A binder for this site had to reconcile two kinds of chemistry. The target, a PilZ domain-containing protein from unclassified Candidatus Omnitrophota, presented strands and loops on which aliphatic and aromatic side chains lay among acidic and basic ones. Covering nonpolar surface releases water, but covering a charge without giving it a partner is costly.

Target sequence: MYSAYRTDRRRFKRMRVRLAAVYSIEAPEYVKNILDGGEFEAITLDVSEGGLSLLAEHYLPKQTIIRLKLIVFEIANGGCANFYEPVTAIGNVRSVYEWDNDQYRLGVFFQDISIAHQQKLSDLVNSSLKKEMLVPV

Starting 65-residue minibinder: EREFLERIIEELLNLPTDDPEEKYNLKIIARIARKFMNSKNNPETIKIVTEPLMRALEFFAAKLQ

Here is the predicted structure of the unmutated complex.
């Protein structure tokens, strides 16, 4: 029995993959009220199977829970079907750093993500790793 | 370069797709790209927004062939 499956062994590769993202606030209520609800726009700065970083325009305190949607257009190598459905997850904001004027880098840990969507992130990360190995010097 | 990225955005928004989900996702990508690349104090943002635009462009170029 793996203790890793229970402890989220933090060995997932993080790749500098830039995806359009949308998020909404699930909790806490006071953050949701300050931001007046709705959906907010971001871009990922890096992605892994266990979490990601976002470039965003709103401060979120640590422990904010967000519902995240990632827009992935996938080009199949070897004949795989294209994917249009956004990858979704429930995330916990674990870090917040000022990036630039009125922009923030949000570190997000996935609290809930389906196996299918986690696999799509794994495929995306592995595809990006492959491209780095082929970059000419 | 902002002018090059704006041409890409216009091409994406004018793609002849019948799929409402594709059209919606392209509009979101375009809106996000414009929002972040128009930041006056972060030239790295232009570099950051290029990738999602190029992913979408490459995908639809291959699909429409």
């Amino acid at each position: 029995m793996y203790s890793a499956y229970r402890t989220d062994r933090r060995r997932f590769k993080r790749m500098r993959v830039r995806l359009a993202a949308v998020y909404s606030i699930e909790a806490p209520e006071y953050v949701k009220n300050i931001l007046d609800g709705g959906e907010f726009e971001a871009i990922t700065l890096d992605v892994s199977e266990g979490g990601l970083s976002l470039l965003a325009e709103h401060y979120l305190p640590k422990q904010t829970i967000i519902r995240l949607k990632l827009i992935v257009f996938e080009i199949a190598n070897g004949g795989c079907a294209n994917f249009y459905e956004p990858v979704t997850a429930i995330g916990n904001v674990r870090s917040v750093y000022e990036w630039d004027n009125d922009q923030y880098r949000l570190g997000v840990f996935f609290q809930d993500i389906s196996i299918a969507h986690q696999q799509k992130l794994s495929d995306l990360v592995n595809s990006s790793l492959k491209k780095e190995m082929l970059v000419p010097v | 370069e902002r002018e090059f990225l704006e041409r890409i955005i216009e091409e994406l928004l004018n793609l002849p797709t019948d799929d409402p989900e594709e059209k919606y996702n392209l509009k979101i990508i375009a809106r996000i790209a414009r929002k972040f690349m128009n930041s006056k104090n972060n030239p790295e943002t232009i570099k950051i927004v290029t990738e999602p635009l190029m992913r979408a462009l490459e995908f639809f170029a291959a699909k429409l062939q």

All structures and effects described here came from computation, and none was measured in an experiment.

The starting design, our first baseline, engaged the target through its second and third helices. Binder Ile32, Phe36 and Ile48 gathered around target Ile43, while binder Asn25, Ile29 and Phe59 lay against target Phe73.

Incorporating K35R, S39R and P52L was predicted to boost affinity, and this variant became the baseline. Binder Arg35 kept lysine's salt bridges to target Glu41 and Glu57, and Arg39 added bridges to target Glu57 and Asp102. In the third helix, proline had touched target Arg18 and Leu19; Leu52 also reached target Ala20 and Ile43. Leucine suits both helices and nonpolar surfaces, although the credit could not be divided among the edits.

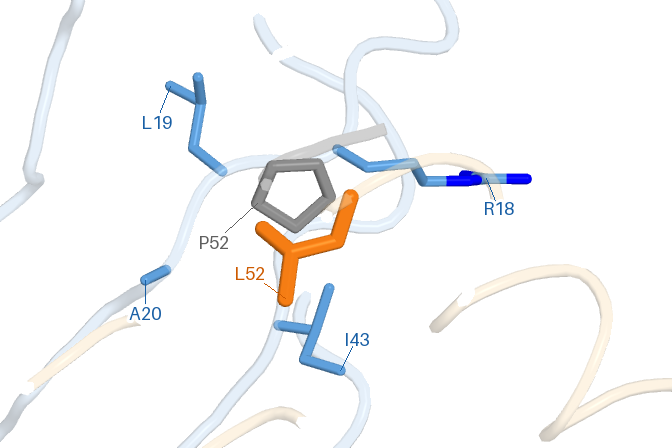
P52L beside target Arg18, Leu19, Ala20 and Ile43, with the old side chain gray, the new one orange and target residues blue. Each close-up shows one of several predicted models, with close polar atoms joined by dashes; the description keeps to bonds found in a majority of the models.

Following E21F and E51R, the binder was expected to bind more weakly than the baseline. Binder Phe21 found a new contact with target Glu85, but position 51 exchanged a salt bridge to target Arg18 for a like charge beside it. That repulsion plausibly outweighed the added contact.

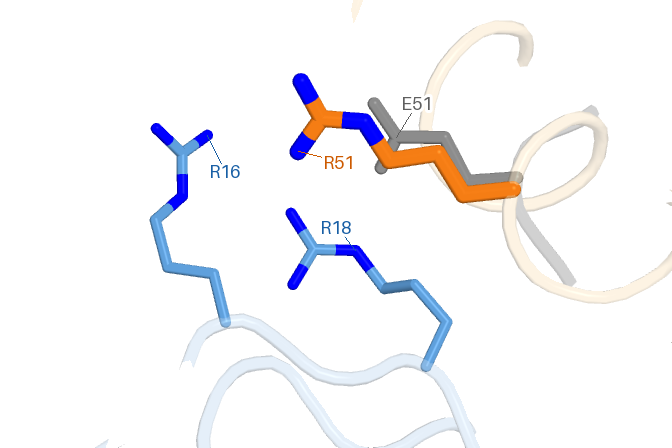
E51R with target Arg16 and Arg18.

F36L with F60Y probably impaired binding, according to the prediction. The ring of binder Phe36 had spanned target Glu41, Ala42, Ile43, Leu55 and Glu57, whereas leucine only grazed the area. Binder Tyr60 lost what had been a marginal touch on target Phe73, so position 36 seemed the likelier cause.

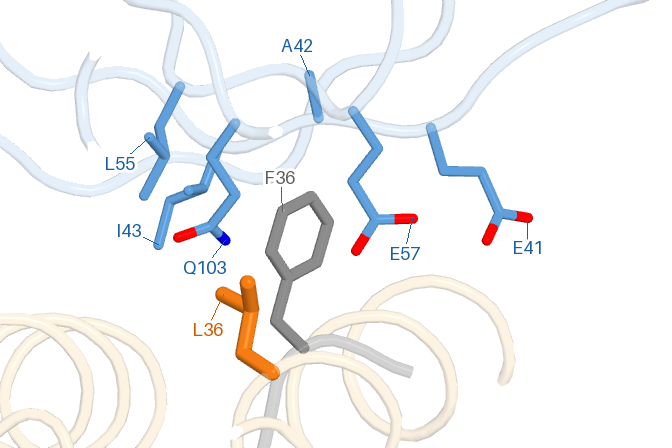
F36L with target Glu41, Ala42, Ile43, Leu55 and Glu57.

In our computational screen, E51V with L52R was predicted to weaken binding greatly. The variant could not be placed reliably on the target, leaving no new contacts to read. Chemically, it removed the acidic partner of target Arg18 and put a positive charge where leucine had covered target Leu19, Ala20 and Ile43.

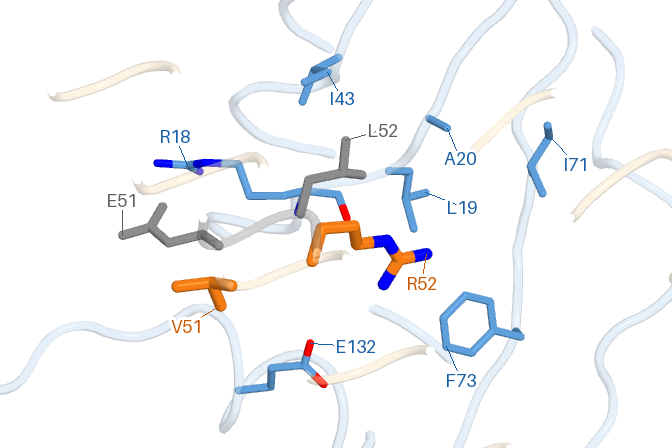
L52R and E51V with target Arg18, Leu19, Ala20 and Ile43.

Incorporating R39Q and L52M was not expected to alter affinity appreciably, and the baseline stayed. Binder Met52, flexible and nonpolar, covered the same target residues as leucine. Binder Gln39 gave up the bridges to target Glu57 and Asp102, suggesting that these ion pairs were dispensable.

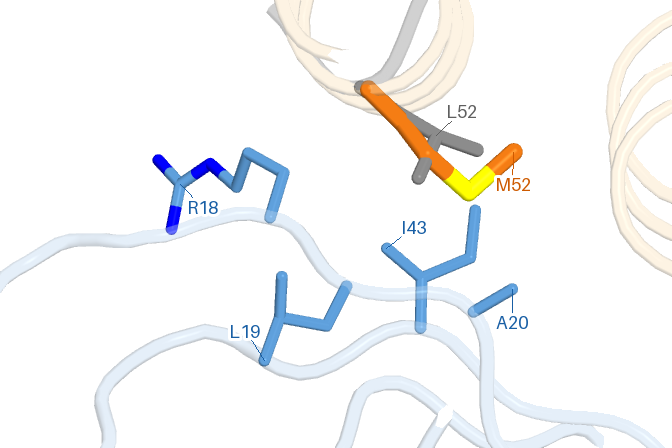
L52M with target Arg18, Leu19, Ala20 and Ile43.

Following E51R, E58K and F59D, the binder was modelled as binding far more weakly. Binder Phe59 had rested on target Phe73, Glu74 and Ile75, but the small, charged aspartate held no lasting contact. Position 51 again lost its bridge to target Arg18, and binder Lys58 brought a like charge near target Lys131. Any of these could have contributed.

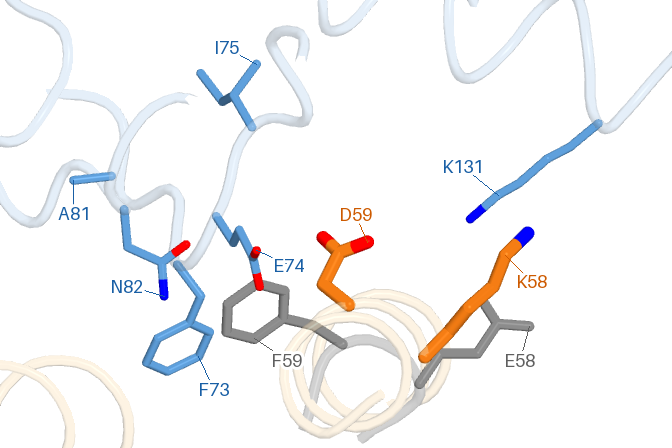
F59D and E58K with target Phe73, Glu74, Ile75 and Lys131.

R39E with E58Y made little difference to predicted binding, and neither was kept. Binder Tyr58 lay against target Lys131, which glutamate had only brushed. Binder Glu39 lost arginine's salt bridges and scarcely met target Glu57. Unless the tyrosine compensated, this loop position tolerated even a charge reversal, perhaps because its side chain could turn toward water.

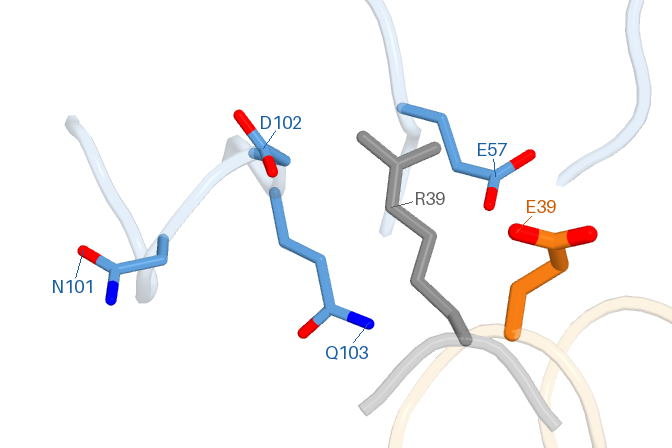
R39E with target Glu57, Asn101, Asp102 and Gln103.

In the screen, R31L, I48F and R55Y were together predicted to weaken binding. Binder Leu31 and Tyr55 forfeited salt bridges to target Glu41 and Glu74, respectively, although the tyrosine gained target Leu19 and Phe73 as neighbors. Binder Phe48 lost isoleucine's contact with target Ile43. Extra hydrophobic bulk apparently did not repay these losses.

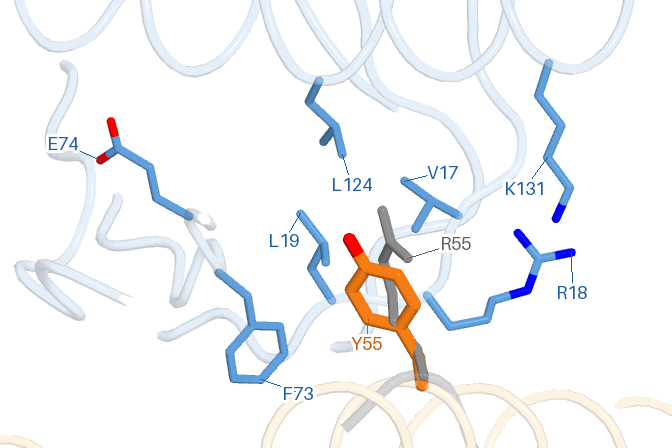
R55Y with target Val17, Leu19, Phe73 and Glu74.

Incorporating E22W, I28F and I48Q was predicted to reduce affinity sharply. Binder Trp22 still touched target Phe83, and Phe28 extended from target Ile71 to Ala20 and Val22. Binder Gln48 hydrogen-bonded to target Arg18 but left target Ile43. Placing an amide against target Leu45, Leu55 and Trp99 may have been costly, though the larger rings could also have fitted poorly.

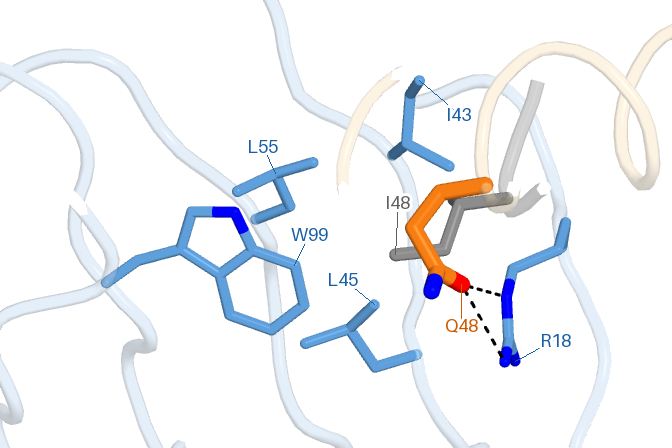
I48Q with target Arg18, Ile43, Leu45, Leu55 and Trp99.

Following N25V, I32M and R55W, the computed binding was much weaker. Binder Val25 added a contact with target Phe73, and Met32 added one with target Ala42. However, binder Trp55 lost arginine's bridge to target Glu74 and hardly reached the surface, while binder Ile29, Phe36 and Arg39 each lost a contact. The helices may have seated less well, but no single culprit emerged.

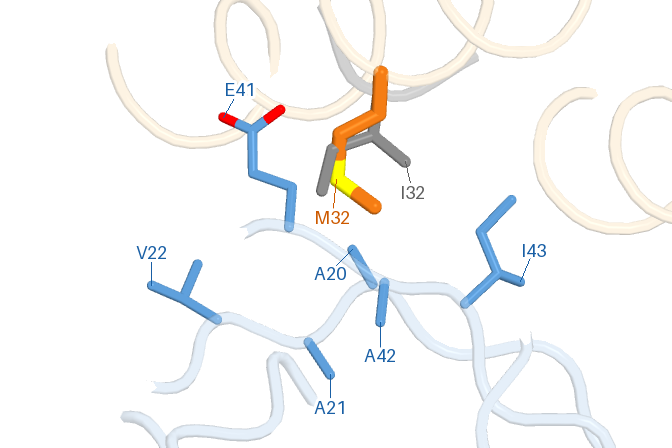
I32M with target Ala20, Glu41, Ala42 and Ile43.

L26Q, F36L and L52A probably impaired binding severely, as modelled. Position 26 had no stable target contact before or after. Binder Leu36 lost target Glu41 and Ala42, and Ala52 retained only target Ile43 from leucine's patch. Shrinking two side chains around that isoleucine likely left the center of the interface underfilled.

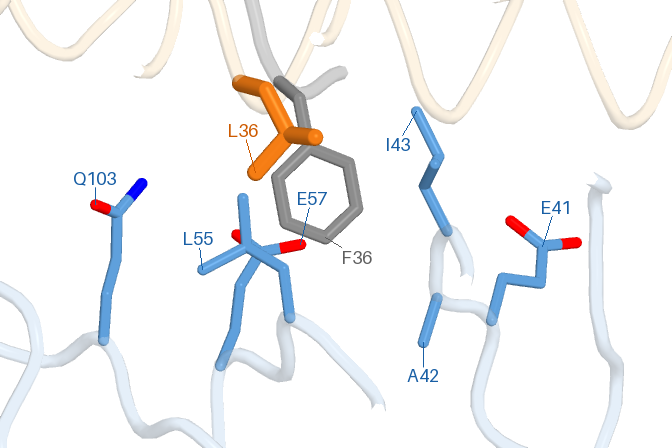
F36L with target Glu41, Ala42, Ile43 and Leu55.

In the screen, L26R with L64A was predicted to strengthen binding, and this variant became the baseline. Neither binder position touched the target consistently, with either the old or the new side chain, so the contacts did not explain the gain. An indirect effect on the binder's own helices was possible.

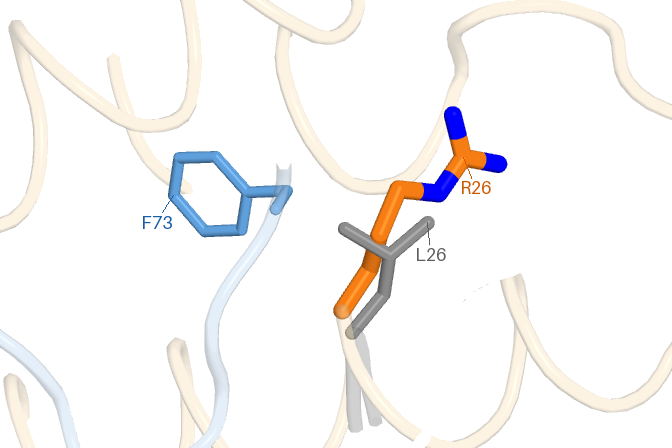
L26R with target Phe73.

Incorporating N25A, I48V and F59Y left expected affinity about level with the new baseline, which was retained. Binder Ala25 lost a hydrogen bond to target Tyr84 but still touched it. Binder Val48 kept all of isoleucine's partners, and Tyr59 preserved phenylalanine's contacts while extending to target Ala81, Phe83 and Tyr84. Conserving branched and aromatic character apparently sufficed.

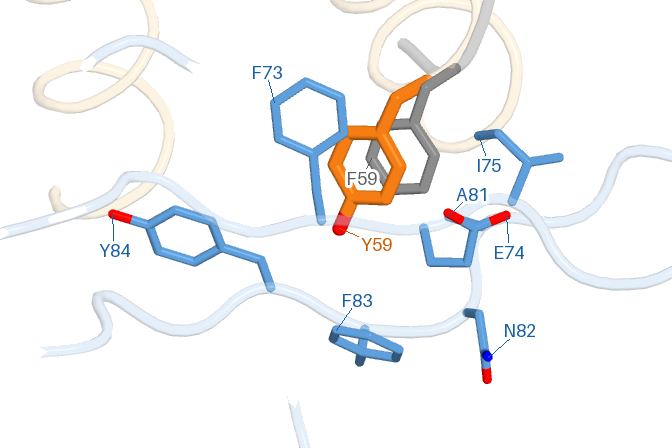
F59Y with target Phe73, Glu74, Ile75, Phe83 and Tyr84.

Following I29G, I32L and F36L, the binder was predicted to bind far more weakly. Binder Gly29 lost target Ile71, Leu32 traded target Ala20 for Ala42, and Leu36 kept only target Ile43 and Glu57. Glycine also tends to destabilize helices. Every variant containing F36L had fared worse than its baseline, which implicated that edit without isolating it.

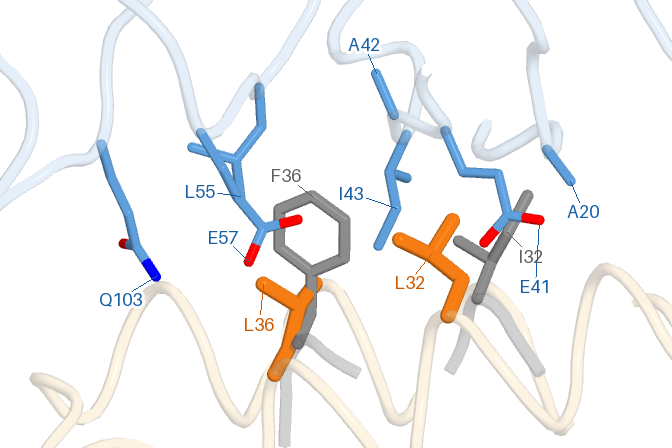
F36L and I32L with target Ala20, Glu41, Ala42, Ile43 and Leu55.

Y24E, R35K and I48V probably made no real difference to modelled binding, and they were not carried forward. Binder position 24 remained off the interface, Lys35 kept arginine's bridges to target Glu41 and Glu57, and Val48 again preserved isoleucine's contacts. Either basic side chain seemed adequate between the two carboxylates.

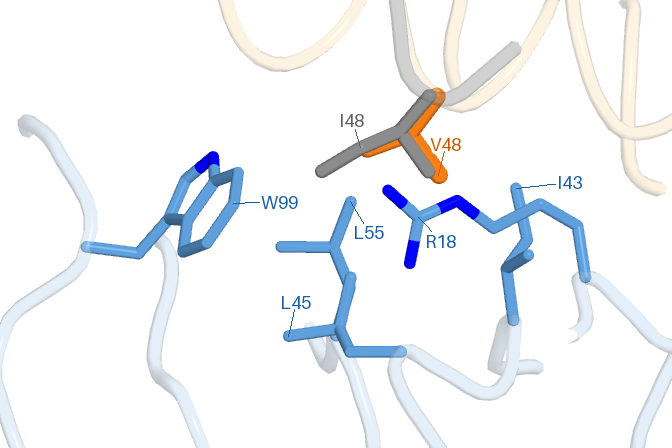
I48V with target Arg18, Ile43, Leu45, Leu55 and Trp99.

In the screen, N25A, E51A and L52S were together predicted to weaken binding. Binder Ala25 lost target Tyr84 and only skimmed target Ile71, while Ala51 could not form a salt bridge with target Arg18. Binder Ser52 hydrogen-bonded to that arginine's backbone but abandoned target Leu19, Ala20 and Ile43. Since N25A had been tolerated in another combination, positions 51 and 52 were the stronger suspects.

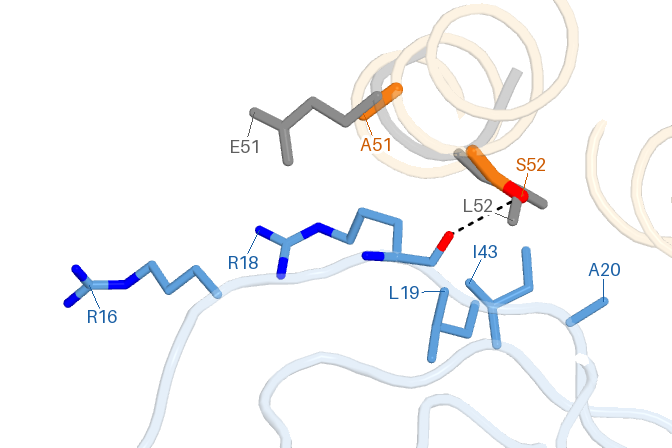
L52S and E51A with target Arg18, Leu19, Ala20 and Ile43.

The best design overall carried L26R, K35R, S39R, P52L and L64A. It was predicted to bind far better than the start, with a confidently modelled interface.

Final sequence: EREFLERIIEELLNLPTDDPEEKYNRKIIARIARRFMNRKNNPETIKIVTELLMRALEFFAAKAQ

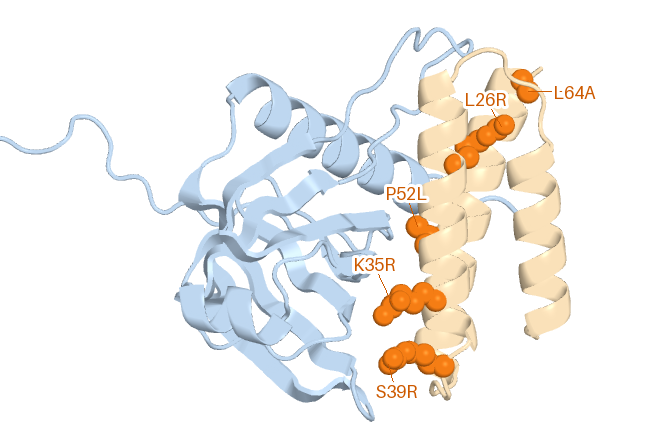
The whole final complex, with the target pale blue, the binder pale orange and side chains that differ from the start as orange spheres.

Because edits always came in groups, the lessons for single positions remained inferences. The predictions favored a well-filled nonpolar center around target Ile43, carried by binder Ile32, an aromatic Phe36, a branched isoleucine or valine at 48, and leucine or methionine at 52. Alongside it, they favored keeping binder Ile28 and Ile29 against target Ile71, and phenylalanine or tyrosine at 59 against target Phe73 and Ile75.

Around the rim, the favored designs paired binder Glu51 with target Arg18 and placed lysine or arginine at 35 between target Glu41 and Glu57. They also kept binder Arg31 and Arg55, while position 39 appeared permissive. The predictions argued against shrinking binder position 36, putting small or polar residues at 52, making 48 or 59 strongly polar, setting a positive charge at 51, or replacing Arg55 with an aromatic ring.